The starting design was a 67-residue helical minibinder modelled against a bacterial nucleotidyltransferase substrate binding protein of the TIGR01987 family. All structures and outcomes described here were computed, and none came from an experiment.

Target: MVNTALVYQTKFQKNLHEAYVHLARIDEALDELGKKYRFPIAQEQFADLLTNRSELAFADQIIYRFSKAQDTIGAKLFKAFLLYQGENVDRPFLDILNELEKLHIVDVEEWFVLREIRNDIAHNYEDNQDQARHILNNIYQYRGELRQILVEIEQKTGALPAK

Starting design: MRRYYETLKRYDRETLRRLFEGNAFPNMTPEEKEIINKFLDGEEFTEEDYERFEEIMYKYDKILFGS

Computed backbone of the complex, before any changes:
């Protein structure tokens, strides 16, 4: 007999692990750039970064992984957490955010800021090098909010990241 | 009811404006945007406005606030 609670637990642990992996890749790439650059990166330094294949690859990794982390958290993890806790997830997403805020897992206005960064990536990142620099600097500034969400979820469940 | 109105009224209007512009406005009809802009500009709502606002927000909720 399939245990529904075990299915929810497994999906939750997988989504939590996936989110942590994305954040780890961001931090690893930021550490590599941090060997040479101080954040926020100035326009002249970013122009230099763009001429270095490895540094460009780290910047691209950071931007890609930020989008993946927020997508994993917003589209998968929040609902998987609530299902694992026995809550109803068939509700408007804003209601889910407000419930998570009452649990001290998320700050809804900070989530809106993270969404703005995600939108900037989707719309103008490739067409404007100065916009790419602002996106990278904003990720440096706000990525900790994504990590804090994961820490709070993990504390509320006692869960360890799944492999 | 006025769940979206009361909830969103608590948040910074310029933050919400950027969120709507980046996520929802490209897909909204002119009528839908008129109601949202009335909210963002702090204009007084009629009972019809409240009802319409809740319908619009329910329609765009996931696109606006989700991933």
């Amino acid at each position: 007999m399939v245990n529904t609670a075990l299915v929810y637990q497994t999906k939750f642990q997988k989504n939590l692990h996936e989110a942590y992996v994305h954040l780890a890749r961001i931090d690893e790439a930021l550490d590599e750039l941090g060997k040479k650059y101080r954040f926020p990166i100035a326009q002249e330094q970013f122009a230099d970064l763009l001429t270095n294949r490895s540094e460009l690859a780290f910047a691209d990794q950071i931007i890609y992984r930020f989008s993946k982390a927020q997508d994993t958290i917003g589209a998968k993890l929040f609902k998987a957490f609530l299902l694992y806790q026995g809550e109803n997830v068939d509700r408007p997403f804003l209601d889910i955010l407000n419930e998570l805020e009452k649990l001290h897992i998320v700050d809804v206005e900070e989530w809106f800021v993270l969404r703005e960064i995600r939108n900037d990536i989707a719309h103008n990142y490739e067409d404007n090098q100065d916009q790419a620099r602002h996106i990278l600097n904003n990720i440096y500034q706000y990525r900790g909010e994504l990590r804090q969400i994961l820490v709070e979820i993990e504390q509320k469940t006692g869960a360890l990241p799944a492999k | 009811m006025r769940r979206y109105y009361e909830t969103l009224k608590r948040y910074d209007r310029e933050t919400l404006r950027r969120l709507f512009e980046g996520n929802a406005f490209p897909n909204m009809t002119p009528e839908e945007k008129e109601i949202i802009n009335k909210f963002l500009d702090g204009e007084e709502f009629t009972e019809e406005d409240y009802e319409r606002f809740e319908e619009i927000m329910y329609k765009y909720d996931k696109i606006l606030f989700g991933s």

Residues numbered up to 67 below are the binder's, and higher numbers are the target's. Binder helix 1 rested on L94 through Y4, T7 and L8, and Y11 in the following loop lay across V108, E109 and F112. Helix 2 covered F112 with T15, L16 and L19. From helix 4, D61 hydrogen-bonded to the backbone of F93 and L94, while F65 nestled against F93, L94 and F112.

The first design combined Y11N, G22Q and G66V, and it underperformed badly in silico. No reliable pose emerged. Asparagine probably covered less surface than the Y11 ring, and both glycine sites had to accommodate side chains, but these effects could not be separated.

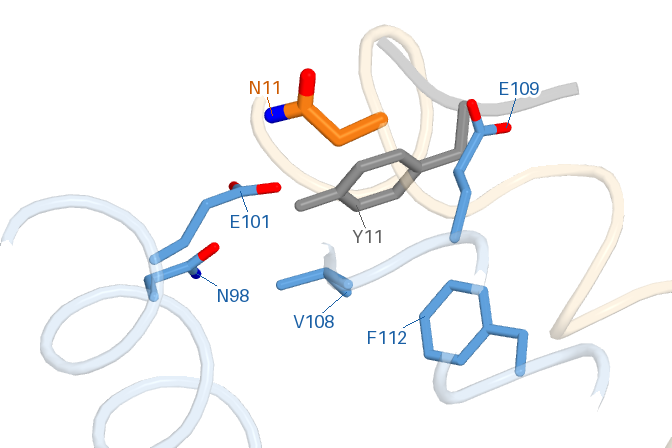
Y11N laid onto the earlier pose, with the old side chain gray, the new one orange, and target residues including N98, V108 and F112 blue. Dashes in these pictures mark polar contacts in a single prediction; only those that persist from model to model count as bonds in the text.

D12P with F65H was predicted to be highly damaging, again leaving the pose uncertain. Proline lacks an amide hydrogen and may have disrupted the backbone hydrogen bond from position 12 to E109. Histidine brought polarity to the hydrophobic site that F65 had filled.

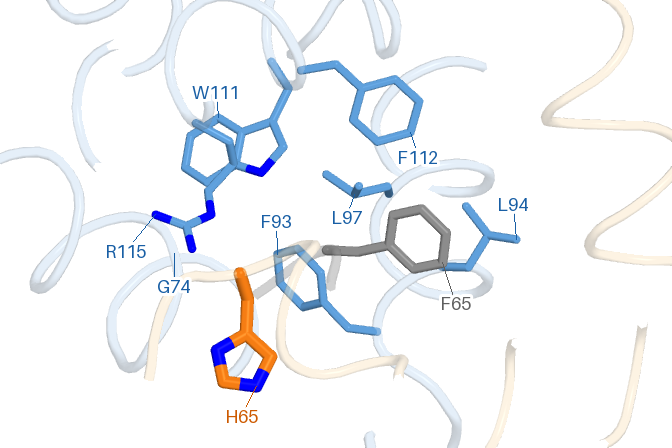
F65H beside target F93, L94 and F112.

Y11K and N23S together were predicted to be beneficial, and this design became the parent sequence. Lysine gave up tyrosine's hydrogen bond to N98 but formed a salt bridge with E101, while still lying against V108, E109 and F112. A long cationic side chain plausibly suited this partly acidic patch. Serine lost the hydrogen bonds from N23 to R115 and N119, so those appeared dispensable.

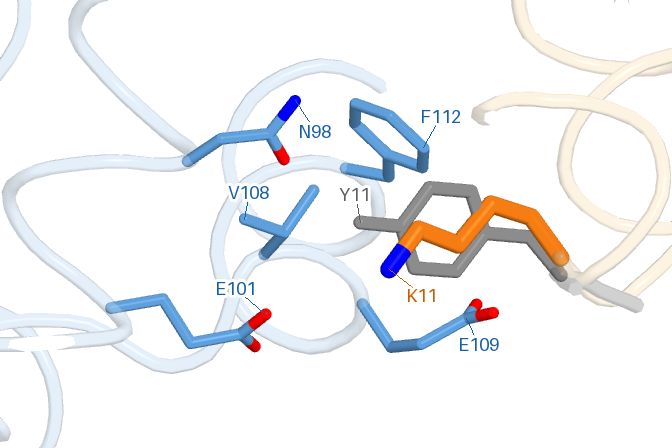
Y11K among target E101, V108, E109 and F112.

The design carrying R3I, G22R and D61Y was predicted to bind far more weakly and had no dependable pose. Isoleucine could not keep the parent's salt bridge from R3 to D95, and tyrosine was a poor mimic of the small carboxylate at 61. Arginine may also have crowded the spot where the G22 backbone bonded to H123.

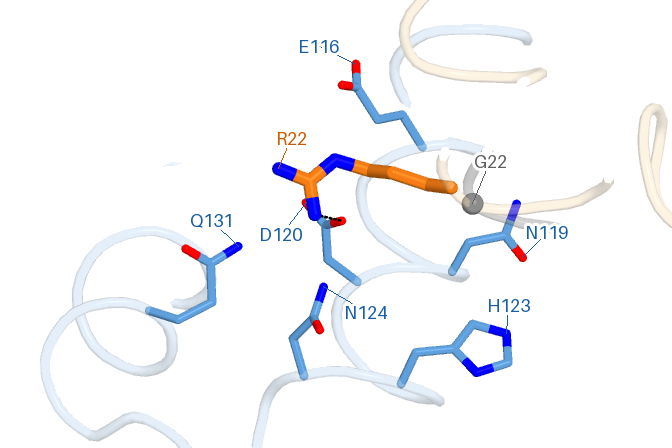
G22R near target N119, D120 and H123.

F65L plus G66P was predicted to be strongly deleterious. Leucine still reached the hydrophobic patch and proline touched R115, but D61 lost its hold on F93 and its bond to L94, and I63 lost its backbone bond to R115. Proline may have distorted the end of helix 4.

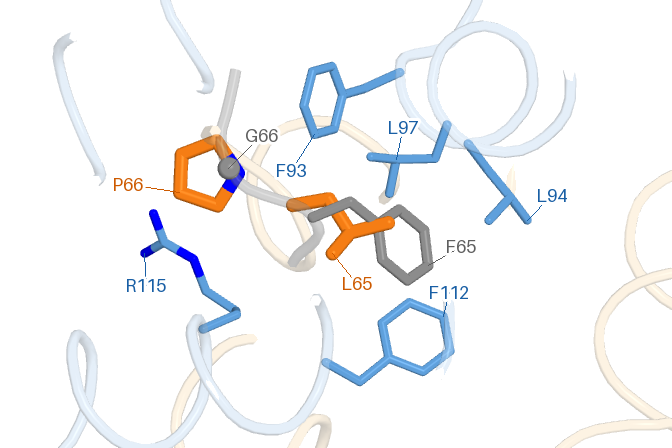
F65L and G66P near target F93, L94, F112 and R115.

Next came Y4I, R18H and S67R, which underperformed by a wide margin in silico. Isoleucine only grazed L94, where tyrosine had packed, and histidine reduced the salt bridge with E116 to a hydrogen bond. R67 sat near the target's R118, a likely source of repulsion.

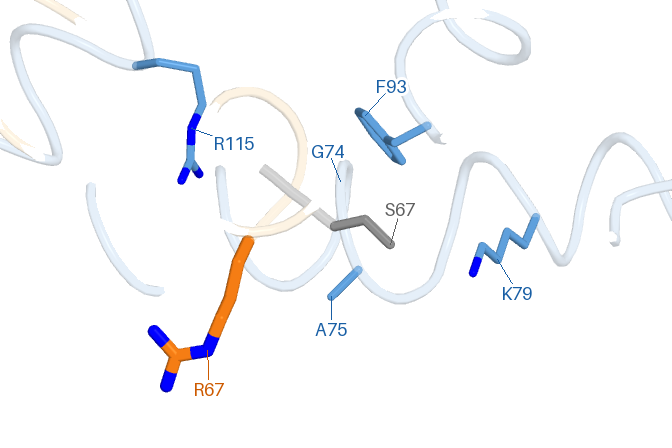
S67R with target K79, F93 and R115.

For K11H, G22H and L64D, the prediction was much weaker binding. H11 kept the packing but lost the salt bridge to E101, while H22 added contacts with E116, N119 and D120. D64 remained at the fringe of R115, although aspartate generally favors helices less than leucine. The contacts alone did not explain so large a loss.

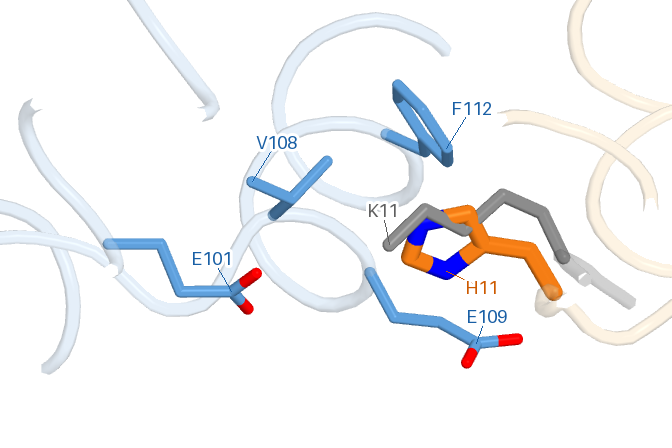
K11H beside target E101, V108, E109 and F112.

The combination of L19F, F65L and G66Y was predicted to be very damaging. F19 kept the partners of L19, and Y66 leaned on A75. However, L65 left L94 and F112, and K11 also lost F112, suggesting that the hydrophobic center was less well covered.

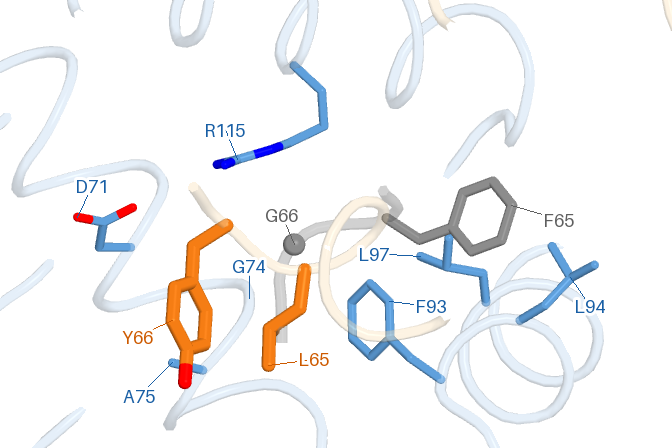
F65L and G66Y near target A75, F93 and L94.

D61E with F65L also fell far short of the parent sequence in silico. Both residues retained their partners, so the contacts offered no explanation. The fit may have depended on the exact reach of aspartate or the broad face of phenylalanine.

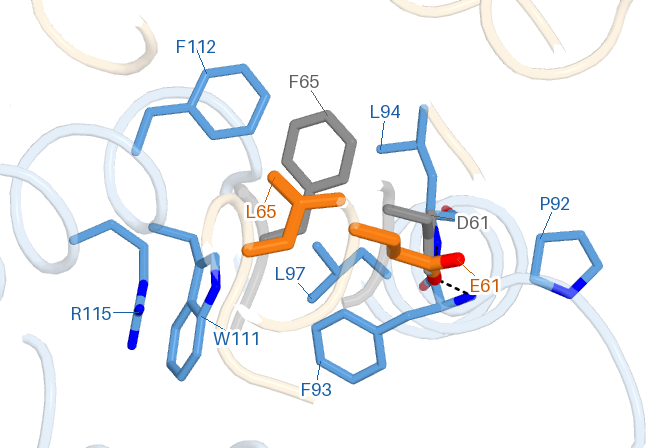
F65L and D61E against target P92, F93, L94 and F112.

K11Y, D12G and T15N were jointly predicted to be deleterious. Tyrosine traded the E101 salt bridge back for the N98 hydrogen bond, and position 15 remained peripheral. G12 kept the backbone bond to E109, though glycine may have loosened the loop.

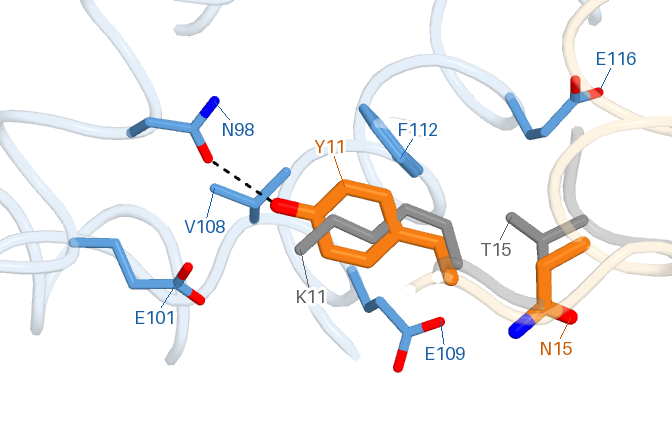
K11Y and T15N near target N98, E101, E109 and F112.

With R18Q, L19F and L64V, predicted binding weakened sharply. Glutamine lost the salt bridge to E116, F19 spread onto E116 and N119, and V64 reached F112. Despite new salt bridges elsewhere, L8 came off L94 and K11 off V108 and E109, as though the larger ring had displaced its neighbors.

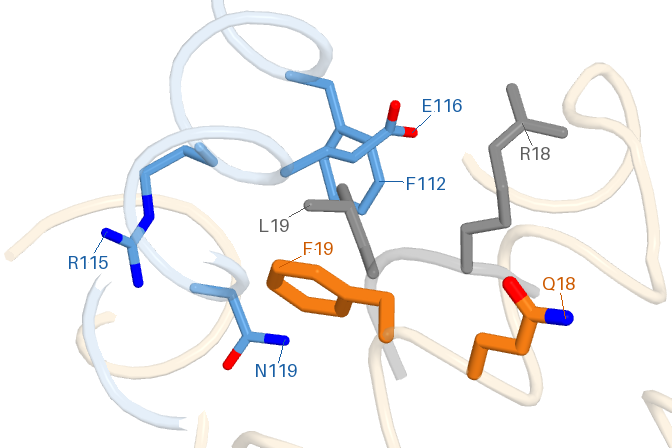
L19F and R18Q beside target F112, R115, E116 and N119.

Y58F, K62R and F65E made a design that greatly underperformed in silico. The pose shifted, with E65 abandoning L94 and F112 and pairing with K79, probably because a carboxylate was ill suited to the hydrophobic site. F58 extended its packing from P92 to D90 and R91, R62 stayed marginal, and K11 lost V108 and F112.

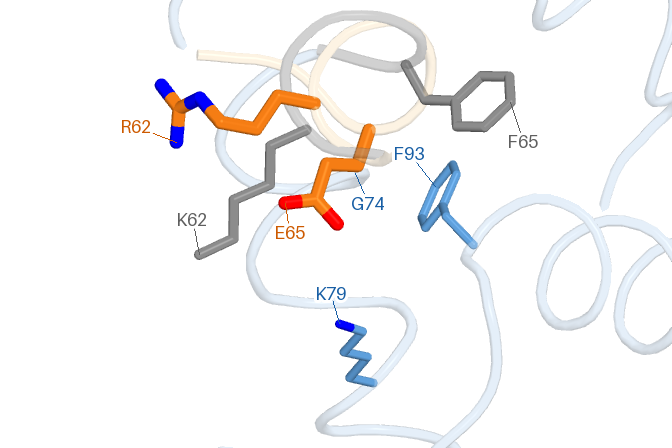
F65E and K62R with target G74, K79 and F93, the old binder laid onto the new pose.

R18G with I63Q was predicted to be neutral, and the parent sequence was retained. Both the salt bridge to E116 and the backbone bond from position 63 to R115 disappeared. Neither seemed essential, which made that salt bridge an unlikely explanation for the earlier losses involving R18.

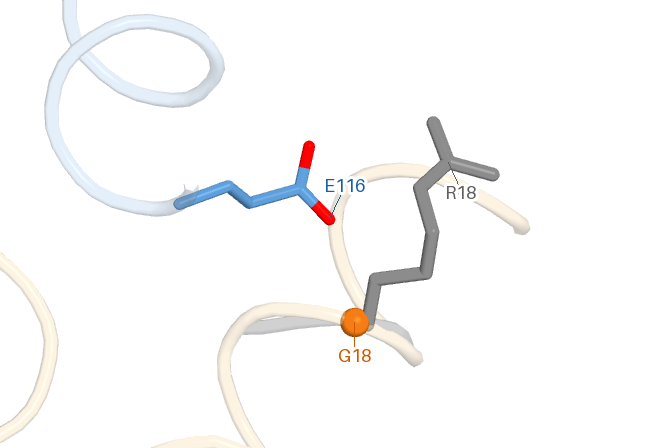
R18G opposite target E116.

The design with K11H, G66E and S67M outperformed the parent sequence in silico and replaced it. H11 exchanged the E101 salt bridge for a hydrogen bond to E109 and kept its packing. Where glycine had made only glancing contacts, E66 packed against F93 and formed a salt bridge with K79. The backbones of M67 and L64 bonded to R115. Glutamate plausibly suited this basic edge of the patch, although no change was tested alone.

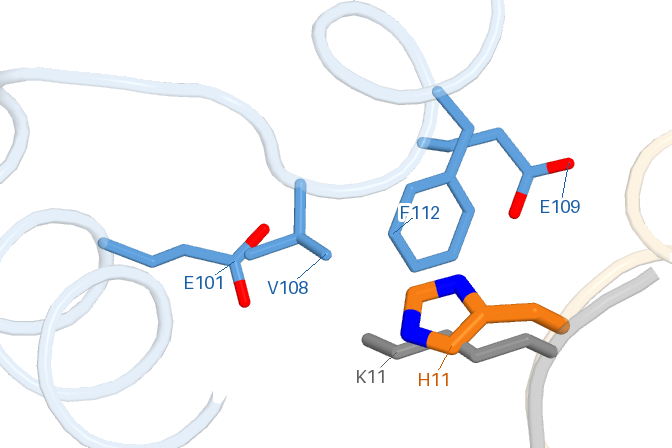
K11H among target E101, V108, E109 and F112.

H11Y and L64I were predicted to be tolerated, with about equal binding, so neither was carried forward. Tyrosine covered the same surface as histidine but hydrogen-bonded to N98 instead of E109. I64 preserved the backbone bond to R115.

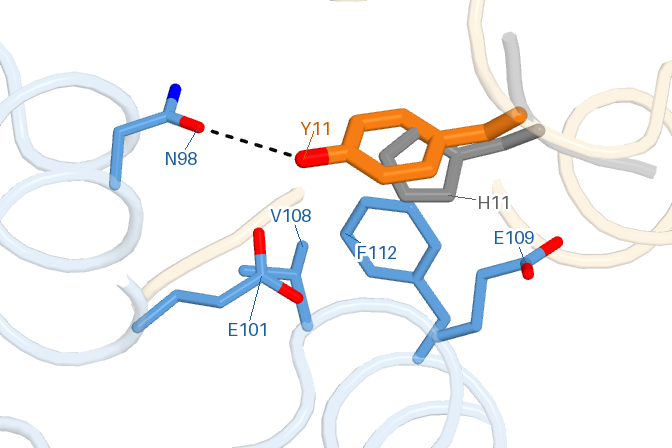
H11Y beside target N98, V108, E109 and F112.

I63V together with L64Y was predicted to bind more weakly. V63 kept its backbone bond to R115, whereas Y64 lost its own, and a new bond from S23 to N119 apparently did not compensate. The larger ring may have unsettled the end of helix 4.

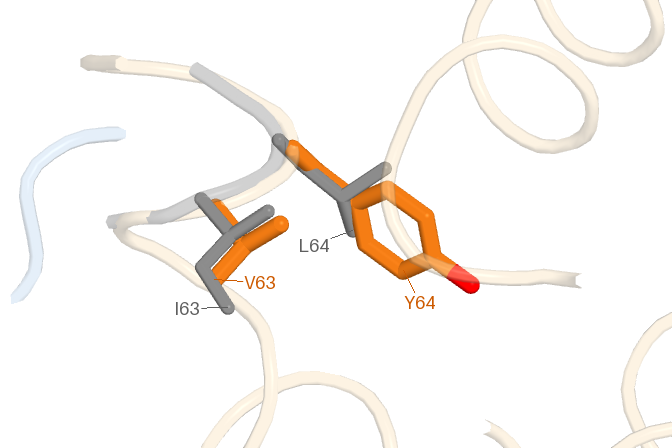
I63V and L64Y, with no target residue close enough to be drawn.

L19W, I63Q and E66W were predicted to be severely deleterious. W19 kept F112 and R115, but Q63 made no lasting contact, and W66 packed on A75 and F93 while losing the K79 salt bridge. L8 also left L94, and D12 lost its bond to E109. Since I63Q had appeared in a neutral design, the bulky tryptophans were the likelier cause.

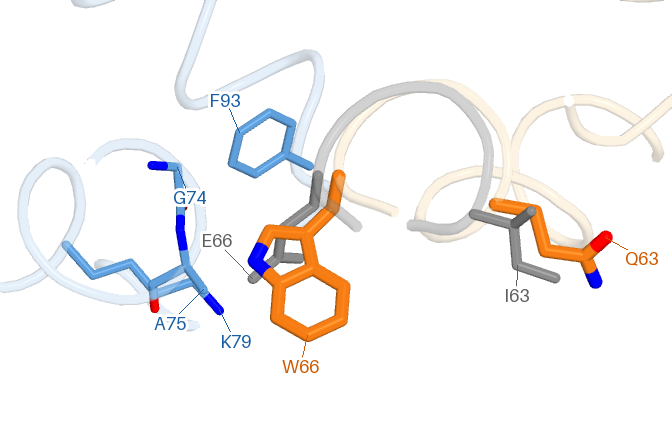
E66W and I63Q near target A75, K79 and F93.

The best design overall carried Y11H, N23S, G66E and S67M relative to the start. It was predicted to bind far more tightly than the starting design, with a confidently modelled interface.

Final design: MRRYYETLKRHDRETLRRLFEGSAFPNMTPEEKEIINKFLDGEEFTEEDYERFEEIMYKYDKILFEM

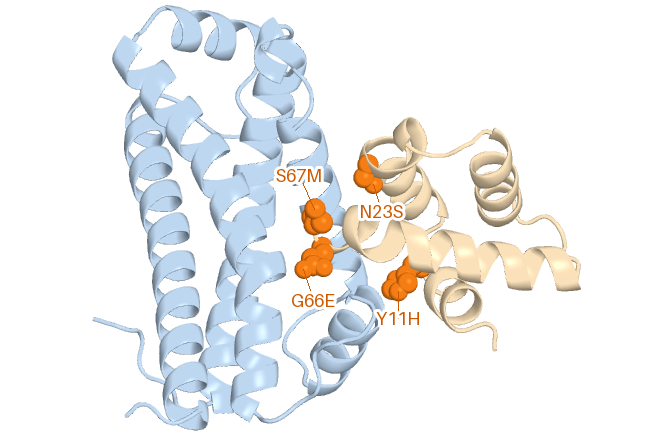
The final complex, with the target pale blue, the binder pale orange and the side chains that differ from the start as orange spheres.

For this target, the predictions favor close hydrophobic coverage of F93, L94 and F112, supplied by phenylalanine at binder position 65, leucines at 16 and 19, and Y4, T7 and L8 on helix 1. They favor aspartate at 61 for bonding to the target backbone and glutamate at 66 for pairing with K79. Position 11 suits a side chain that can both pack and make a polar contact, as histidine, tyrosine and lysine did. Leucine or isoleucine at 64 is compatible with the backbone bonds around R115, while the polar contacts of positions 18 and 23 appear optional.

The predictions disfavor replacing F65, D61 or G22, putting aromatic bulk at 19, 64 or 66, introducing proline at 12 or 66, and placing a positive charge at 67. Because every design combined changes, these preferences remain inferences, best supported where they recurred, as at positions 19 and 65.